# Reshaping a minibinder's interface with a bacterial PIN domain protein

The starting design is a three-helix minibinder of 93 residues, with every helix resting against its target, a bacterial PIN domain-containing protein.

Target sequence: MILLDTHVLVWLTKGLDMLGAQARQLADEALGKNELAVSAITFWEVEMLIQRGRIDLMQSTTAWRQTLLDQGLMEMPIAGDLGIRASALSDFHRDPADRFITMTALHYSAQLVTADERILGWPGTLLRHDARQ

Starting binder sequence: GKAERAREYYRPALEFILEQFAQAIRQTKEQIVAAHAAGHGDGSPEVKRLKAELRKLQASYKASQRWEKEYVENATDDDQDADNKKFGDLANQ

The predicted pose of the binder on its target:
Amino acid sequence: MILLDTHVLVWLTKGLDMLGAQARQLADEALGKNELAVSAITFWEVEMLIQRGRIDLMQSTTAWRQTLLDQGLMEMPIAGDLGIRASALSDFHRDPADRFITMTALHYSAQLVTADERILGWPGTLLRHDARQ
Amino acid sequence: GKAERAREYYRPALEFILEQFAQAIRQTKEQIVAAHAAGHGDGSPEVKRLKAELRKLQASYKASQRWEKEYVENATDDDQDADNKKFGDLANQ
Repeated sequence: MILLDTHVLVWLTKGLDMLGAQARQLADEALGKNELAVSAITFWEVEMLIQRGRIDLMQSTTAWRQTLLDQGLMEMPIAGDLGIRASALSDFHRDPADRFITMTALHYSAQLVTADERILGWPGTLLRHDARQ
Repeated sequence: GKAERAREYYRPALEFILEQFAQAIRQTKEQIVAAHAAGHGDGSPEVKRLKAELRKLQASYKASQRWEKEYVENATDDDQDADNKKFGDLANQ
């Protein structure tokens, strides 16, 4: 399973060159196998970014989400002991979305695709791919 | 200042997370009630699993509440600047 960080989902759906060729291939292959996922918090983050004028999807977040789910994207819930585990992460920065996305990846044994250097450089055990490559 | 802006960006994320756990807690409590109505006692495997899940959700809620307090008191400029850089690239036309 491939789990996308929020910015990677946006790069992929907009076709932006910031997304590396290997990351794009991983995502496309995973989508074809119904193994491409995001956290439920990703759609909340996108809506907040739109409301704050940070991004523009040229459609509502609700419609954008539904299109992606119809294409086979999985949306993973915020549940179980993820709150304990995300709060207990050591040497990890404070962004709650990033902590929950990381713990979701660990919970499902997924490879997290991200360009966030703080996540890529985290000393803990996590399957990662640099989204720029 | 920047600590105030960190509360503007991270606090709503934590509120969303708390609401997700609150909904899951309510749903799990309803499932326990339904299991009892179906004749499953507190010692049954189904009720034991649901109660164990409820405890995990309640602990997650409490842990997330404690972390919200930490955000208010300990947010830094570095936390905000990194998030601005991360999402600033998304704002490109």

Binder helix 1 lies across the target's I41, W44, I78, P96 and F100. Helix 2 follows the target from A79 to S87 and reaches its R94 loop. Helix 3 passes target residues D95, D98 and R118 and ends near H7, V10 and I55.

All structures and binding outcomes here come from prediction, not measurement. Each round makes one or more substitutions in the incumbent, the best design so far, and is judged against it.

## Round 1: L57I

L57I leaves computed binding about the same. In helix 2, leucine rests on target A79 and G80, whereas isoleucine only grazes G80. That packing appears to count for little, and the incumbent stays.

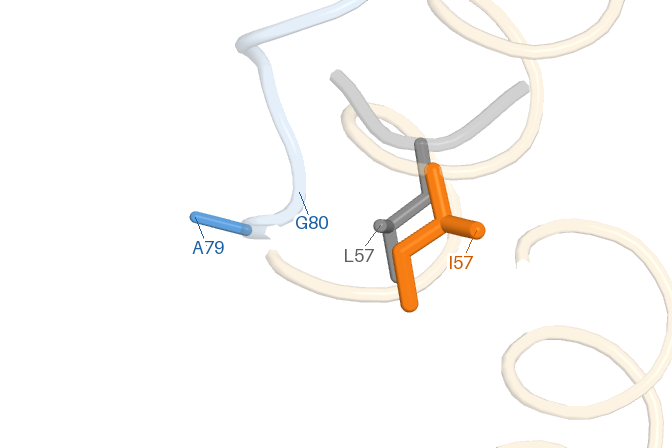
L57I beside target A79 and G80, with the old side chain gray, the new one orange and target residues blue. In every panel, a dashed line is a polar contact in that particular model; the text follows the consensus of the predictions, so the two can differ.

## Round 2: K56N

With K56N, the design ranks level with the incumbent, so lysine is retained. Both side chains lie against target G80 and D81. Although D81 is acidic, the positive charge here seems dispensable.

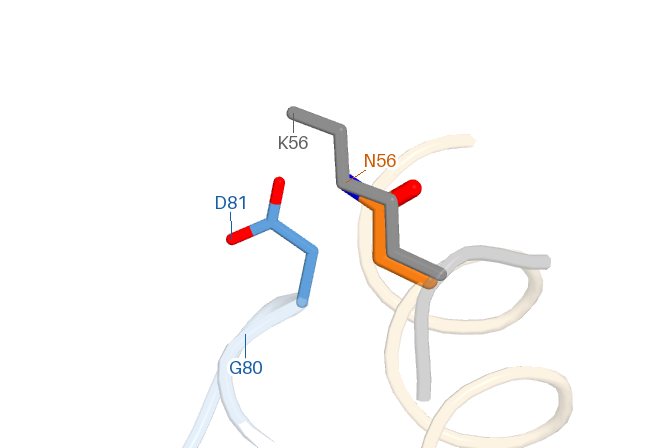
K56N with target G80 and D81.

## Round 3: A13E

A13E is predicted to weaken binding and is dropped. The helix 1 alanine fits against target W44 and P96. Glutamate keeps those contacts, reaches target I41 and hydrogen-bonds to the A97 backbone, but brings its charge near the target's E45 and D95. Repulsion or crowding probably outweighs the added contacts.

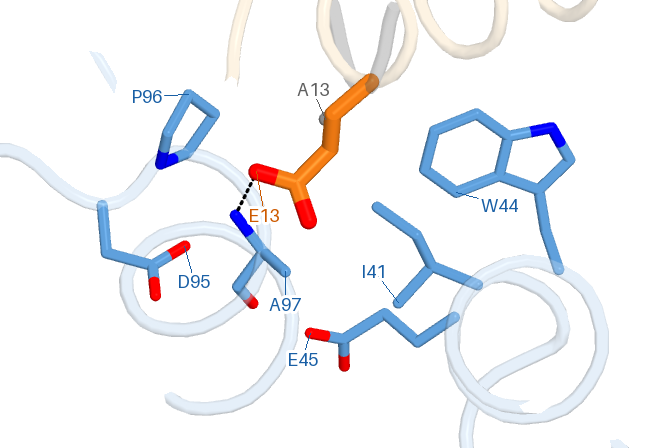
A13E among target I41, W44, E45, D95, P96 and A97.

## Round 4: D79Q

D79Q makes no appreciable difference to the ranking and is not kept. In helix 3, glutamine still leans on target R94 but gives up aspartate's salt bridge to it. Water competes for charged groups, which may explain why this pair is worth so little.

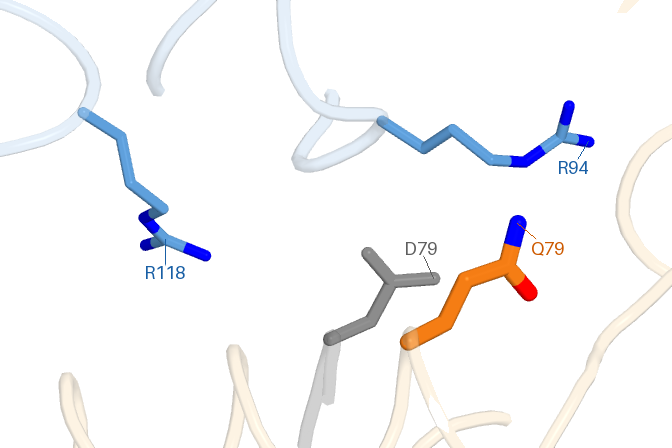
D79Q near target R94 and R118.

## Round 5: L90A

Computed binding holds steady with L90A, and leucine stays. Near the end of helix 3, it contacts target H7, V10, W11 and I55, while alanine merely brushes V10, W11, L16 and M18. The contacts do not explain why losing this packing is tolerated.

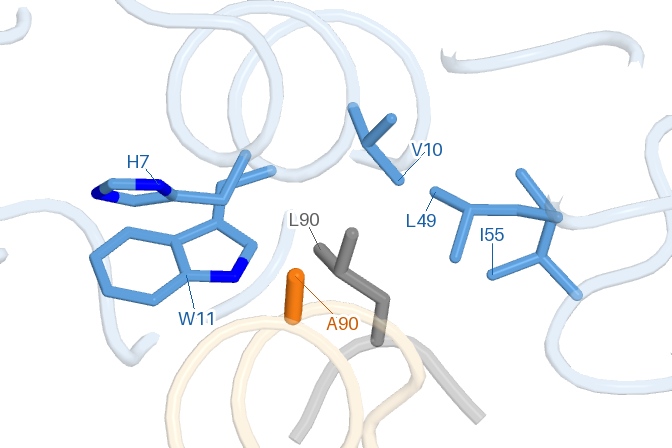
L90A with target H7, V10, W11, L49 and I55.

## Round 6: T76Y

The calculation disfavors T76Y. Threonine, in the loop before helix 3, lightly touches target R94; tyrosine finds no lasting partner. Binder N74 loses its backbone hydrogen bond to R94, and binder D79 its salt bridge, suggesting that the bulky ring shifts the loop and adjoining helix. Threonine remains.

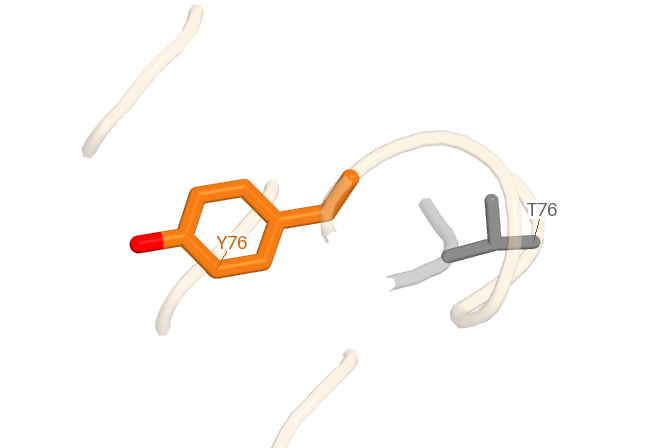
T76Y, with the old binder laid onto the new pose and no target residue close enough to draw.

## Round 7: L14P

L14P ranks worse and is set aside. Either residue contacts target P96, but binder Y10 loses its own contact with P96, and binder A82 and D83 part from target R118. Proline lacks the backbone NH needed for helical hydrogen bonding, so it may distort helix 1 and alter how the binder sits.

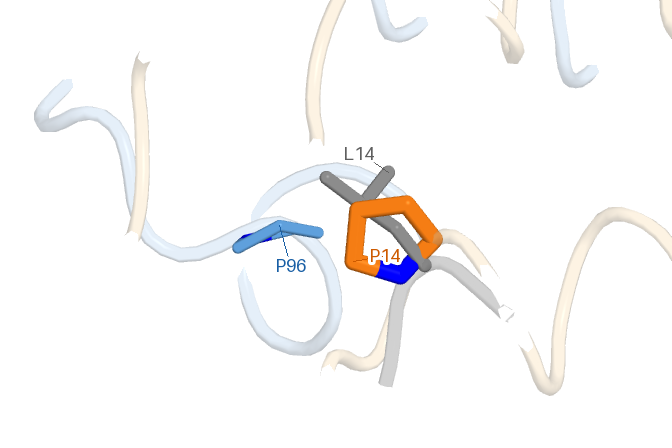
L14P against target P96.

## Round 8: D83F

The D83F variant is predicted to bind far more tightly and becomes the incumbent. The helix 3 aspartate forms a salt bridge with target R118 but sits close to the target's acidic D95 and D98. Phenylalanine instead settles against target L49 and R54. The gain plausibly combines relief of charge repulsion with new nonpolar packing, since even arginine offers a hydrocarbon stem for a ring to lie on.

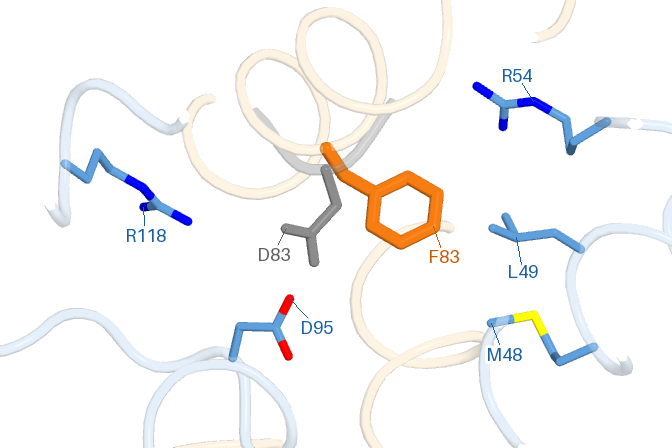
D83F among target M48, L49, R54, D95 and R118.

## Round 9: K86G

Computed binding goes down with K86G. In the new incumbent, this helix 3 lysine touches target H7 and forms salt bridges with D95, D98 and D116. Glycine offers only a backbone hydrogen bond to H7. The likely cost is a positive charge well matched to the acidic cluster, perhaps compounded by a more flexible helix. Lysine stays.

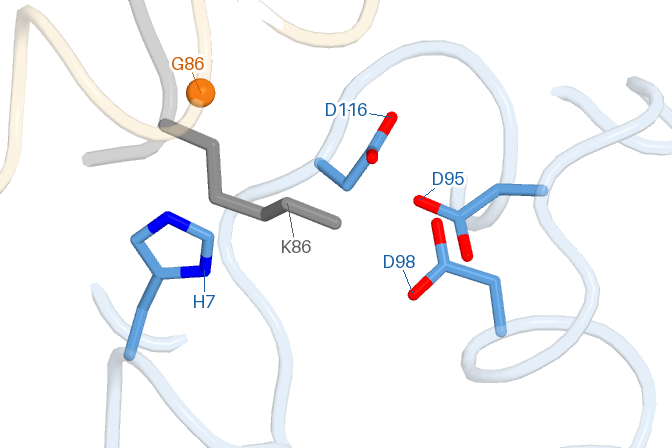
K86G with target H7, D95, D98 and D116.

## Round 10: E53L and Q80W

Together, E53L and Q80W rank about even with the incumbent, and neither is carried forward. Before and after, binder position 53 only skims target G80, and binder position 80 only skims target R54. Added hydrophobicity seems to bring little at these margins of the interface.

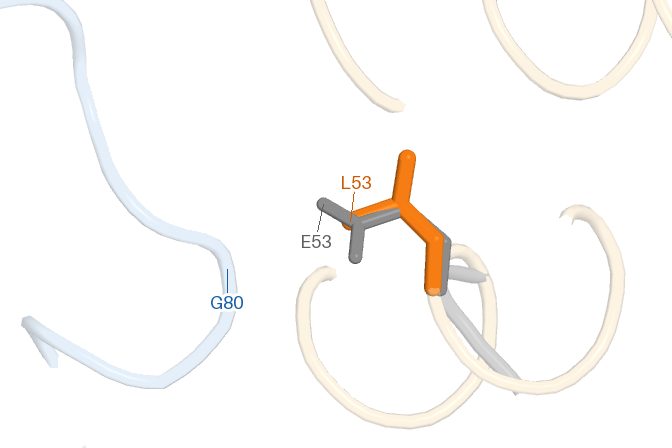
E53L near target G80.

## Round 11: A75M

The design carrying A75M is predicted to bind more weakly and is discarded. Alanine and methionine alike make only glancing contact with target R94 from this binder loop. Farther away, binder A63 loses a backbone hydrogen bond to target S87, but other contacts form, so the cause is unclear.

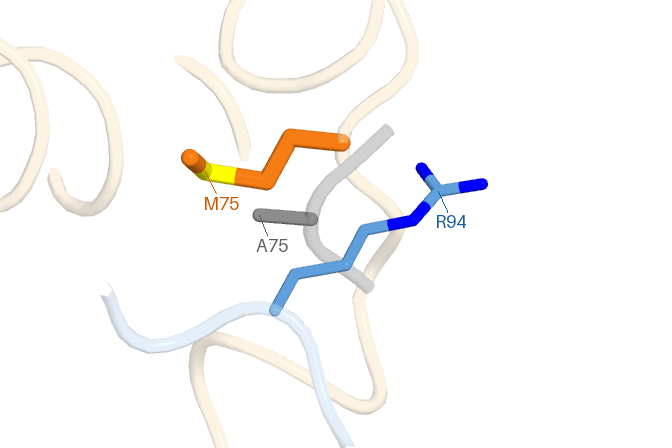
A75M near target R94.

## Round 12: L14F and F87H

The pair L14F and F87H is predicted to strengthen binding, and both join F83 in the incumbent. In helix 1, F14 rests on target P96, which leucine by now scarcely reaches. In helix 3, F87 lies against target T6, H7 and L49; histidine keeps L49, adds E45 and hydrogen-bonds to H7. Fuller packing on the proline and a ring with polar atoms could each help, but their contributions cannot be separated.

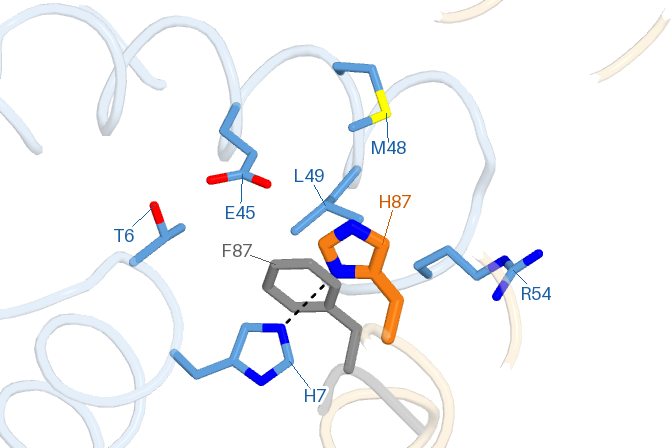
F87H among target T6, H7, E45, M48, L49 and R54.

## Round 13: F14S

F14S ranks worse, so phenylalanine is kept. Its ring covers target P96, whereas serine makes no persistent target contact. Aromatic rings stack well against proline, and that packing probably matters here, though this comparison does not show whether phenylalanine beats leucine.

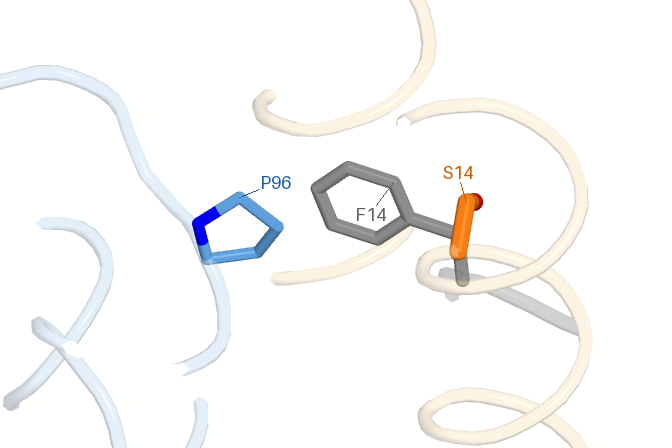
F14S beside target P96.

## Round 14: A13R

A13R is disfavored by the calculation, and alanine stays. Both residues contact target W44, but with arginine, binder F83 leaves target M48 and binder H87 loses its hydrogen bond to target H7. Since glutamate also ranks worse here, limited room is a likelier common cause than the sign of the charge.

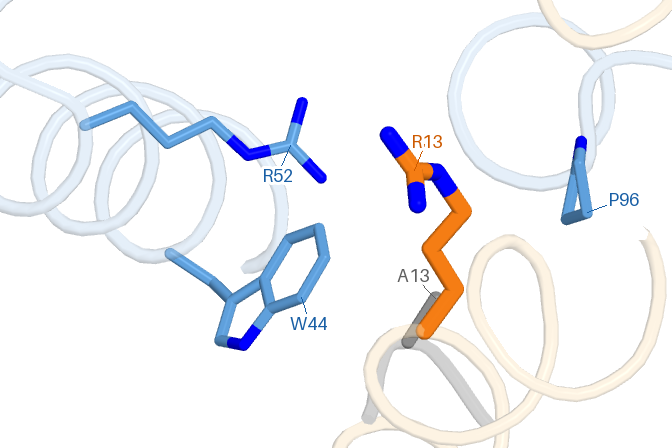
A13R with target W44, R52 and P96.

## Round 15: I17Y

Computed binding goes down sharply with I17Y. The helix 1 isoleucine nestles against target I41 and F100. Tyrosine retains both and adds a hydrogen bond to the target's P96 backbone, yet binder F16 loses target I78 and binder F21 loses target A79. The larger, more polar side chain may wedge this hydrophobic patch apart. Isoleucine remains.

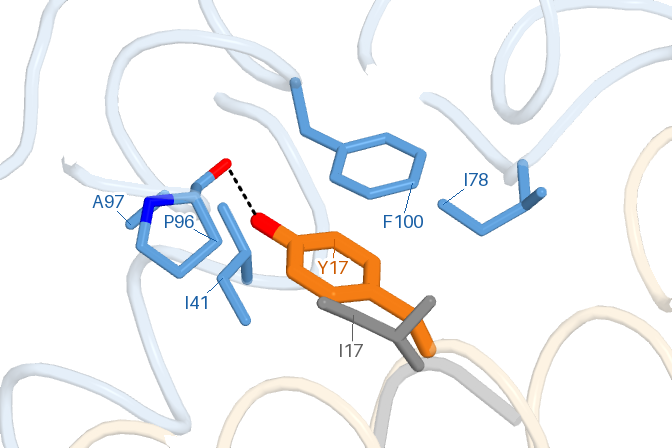
I17Y among target I41, I78, P96, A97 and F100.

## Round 16: E53H and F83D

Combining E53H with F83D ranks far worse, and neither is kept. Binder position 53 loses its faint contact with target G80. Position 83 trades its packing, now on target M48 and R52, for a salt bridge with R52. Round 8 tests the reverse substitution alone, so losing phenylalanine is probably the main cost, although E53H may contribute.

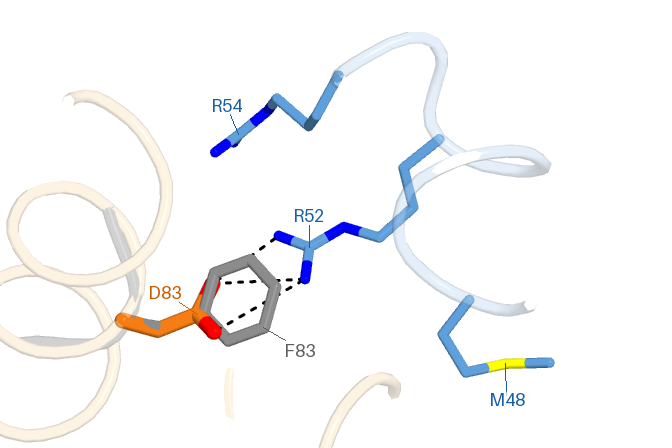
F83D with target M48, R52 and R54.

## Round 17: Y9S

Y9S is predicted to weaken binding and is not adopted. In the incumbent, this helix 1 tyrosine spans target W44, M48, D95 and P96 and hydrogen-bonds to D95. Serine manages just a hydrogen bond to target R52, apparently too little to replace the ring's broad coverage.

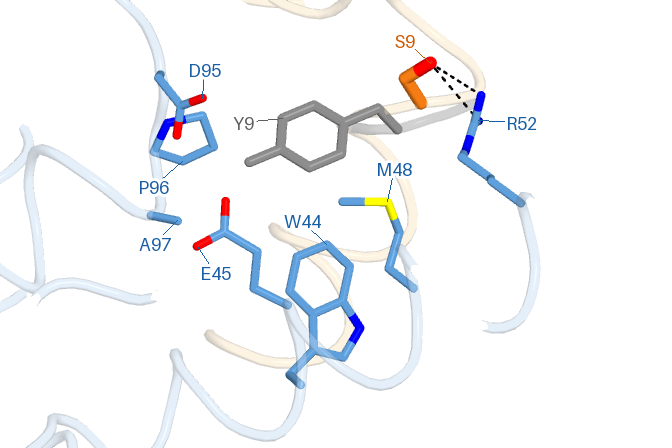
Y9S with target residues including W44, M48, R52, D95 and P96.

## Round 18: W67M

The calculation favors W67M, which enters the incumbent. The helix 2 tryptophan contacts target A86, S87, P96, R99 and F100; methionine keeps only A86 and S87. Meanwhile, binder Y10 gains a hydrogen bond to the target's R94 backbone, and binder P12 and F21 pick up target W44 and L82, respectively. The local contacts alone do not explain the result, but a slimmer, flexible side chain may let helix 1 settle better.

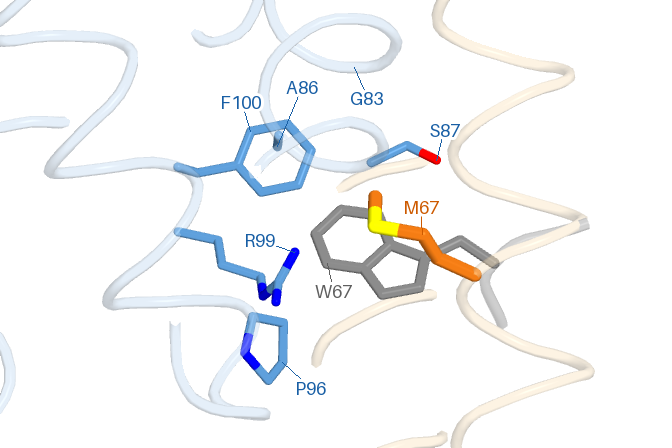
W67M among target G83, A86, S87, P96, R99 and F100.

## What this target wants from a binder

The best design overall carries L14F, W67M, D83F and F87H. It ranks far better than the start, and its interface is predicted with confidence.

Final binder sequence: GKAERAREYYRPAFEFILEQFAQAIRQTKEQIVAAHAAGHGDGSPEVKRLKAELRKLQASYKASQRMEKEYVENATDDDQDAFNKKHGDLANQ

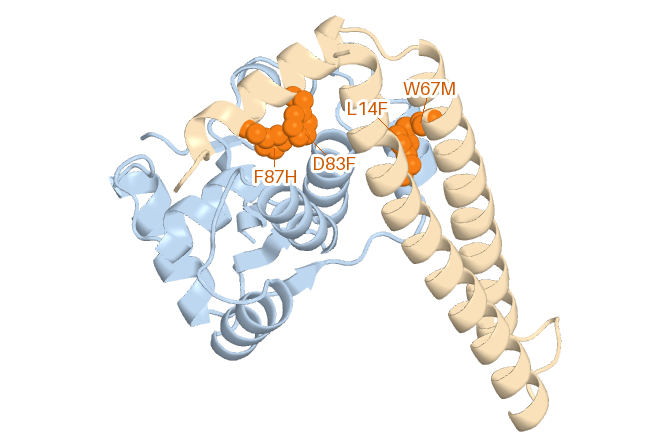
The final complex, with the target pale blue, the binder pale orange and side chains that differ from the start as orange spheres.

On binder helix 1, the predictions favor closely fitted, largely nonpolar side chains: tyrosine at 9 across target W44 and M48, a small residue at 13, a sizeable hydrophobic one at 14 against target P96, and isoleucine at 17 against target I41 and F100. Binder F16 and F21 extend this surface, though neither is varied.

On helix 2, methionine is preferred to tryptophan at 67, while the untested S60 hydrogen-bonds to the target backbone. On helix 3, the clearest preference is phenylalanine over aspartate at 83, beside target M48 and R52. Lysine at 86 complements the target's acidic cluster, and histidine at 87 is supported only in combination with F14.

The predictions argue against long charged residues at binder position 13, tyrosine at 17, proline or serine at 14, stripping the side chains at 9 or 86, and added bulk at loop positions 75 and 76. The tested changes at 56, 57, 79 and 90 matter little, as does E53L with Q80W. Throughout, an extra hydrogen bond or salt bridge appears less valuable to computed binding than a side chain whose size and charge suit its surroundings.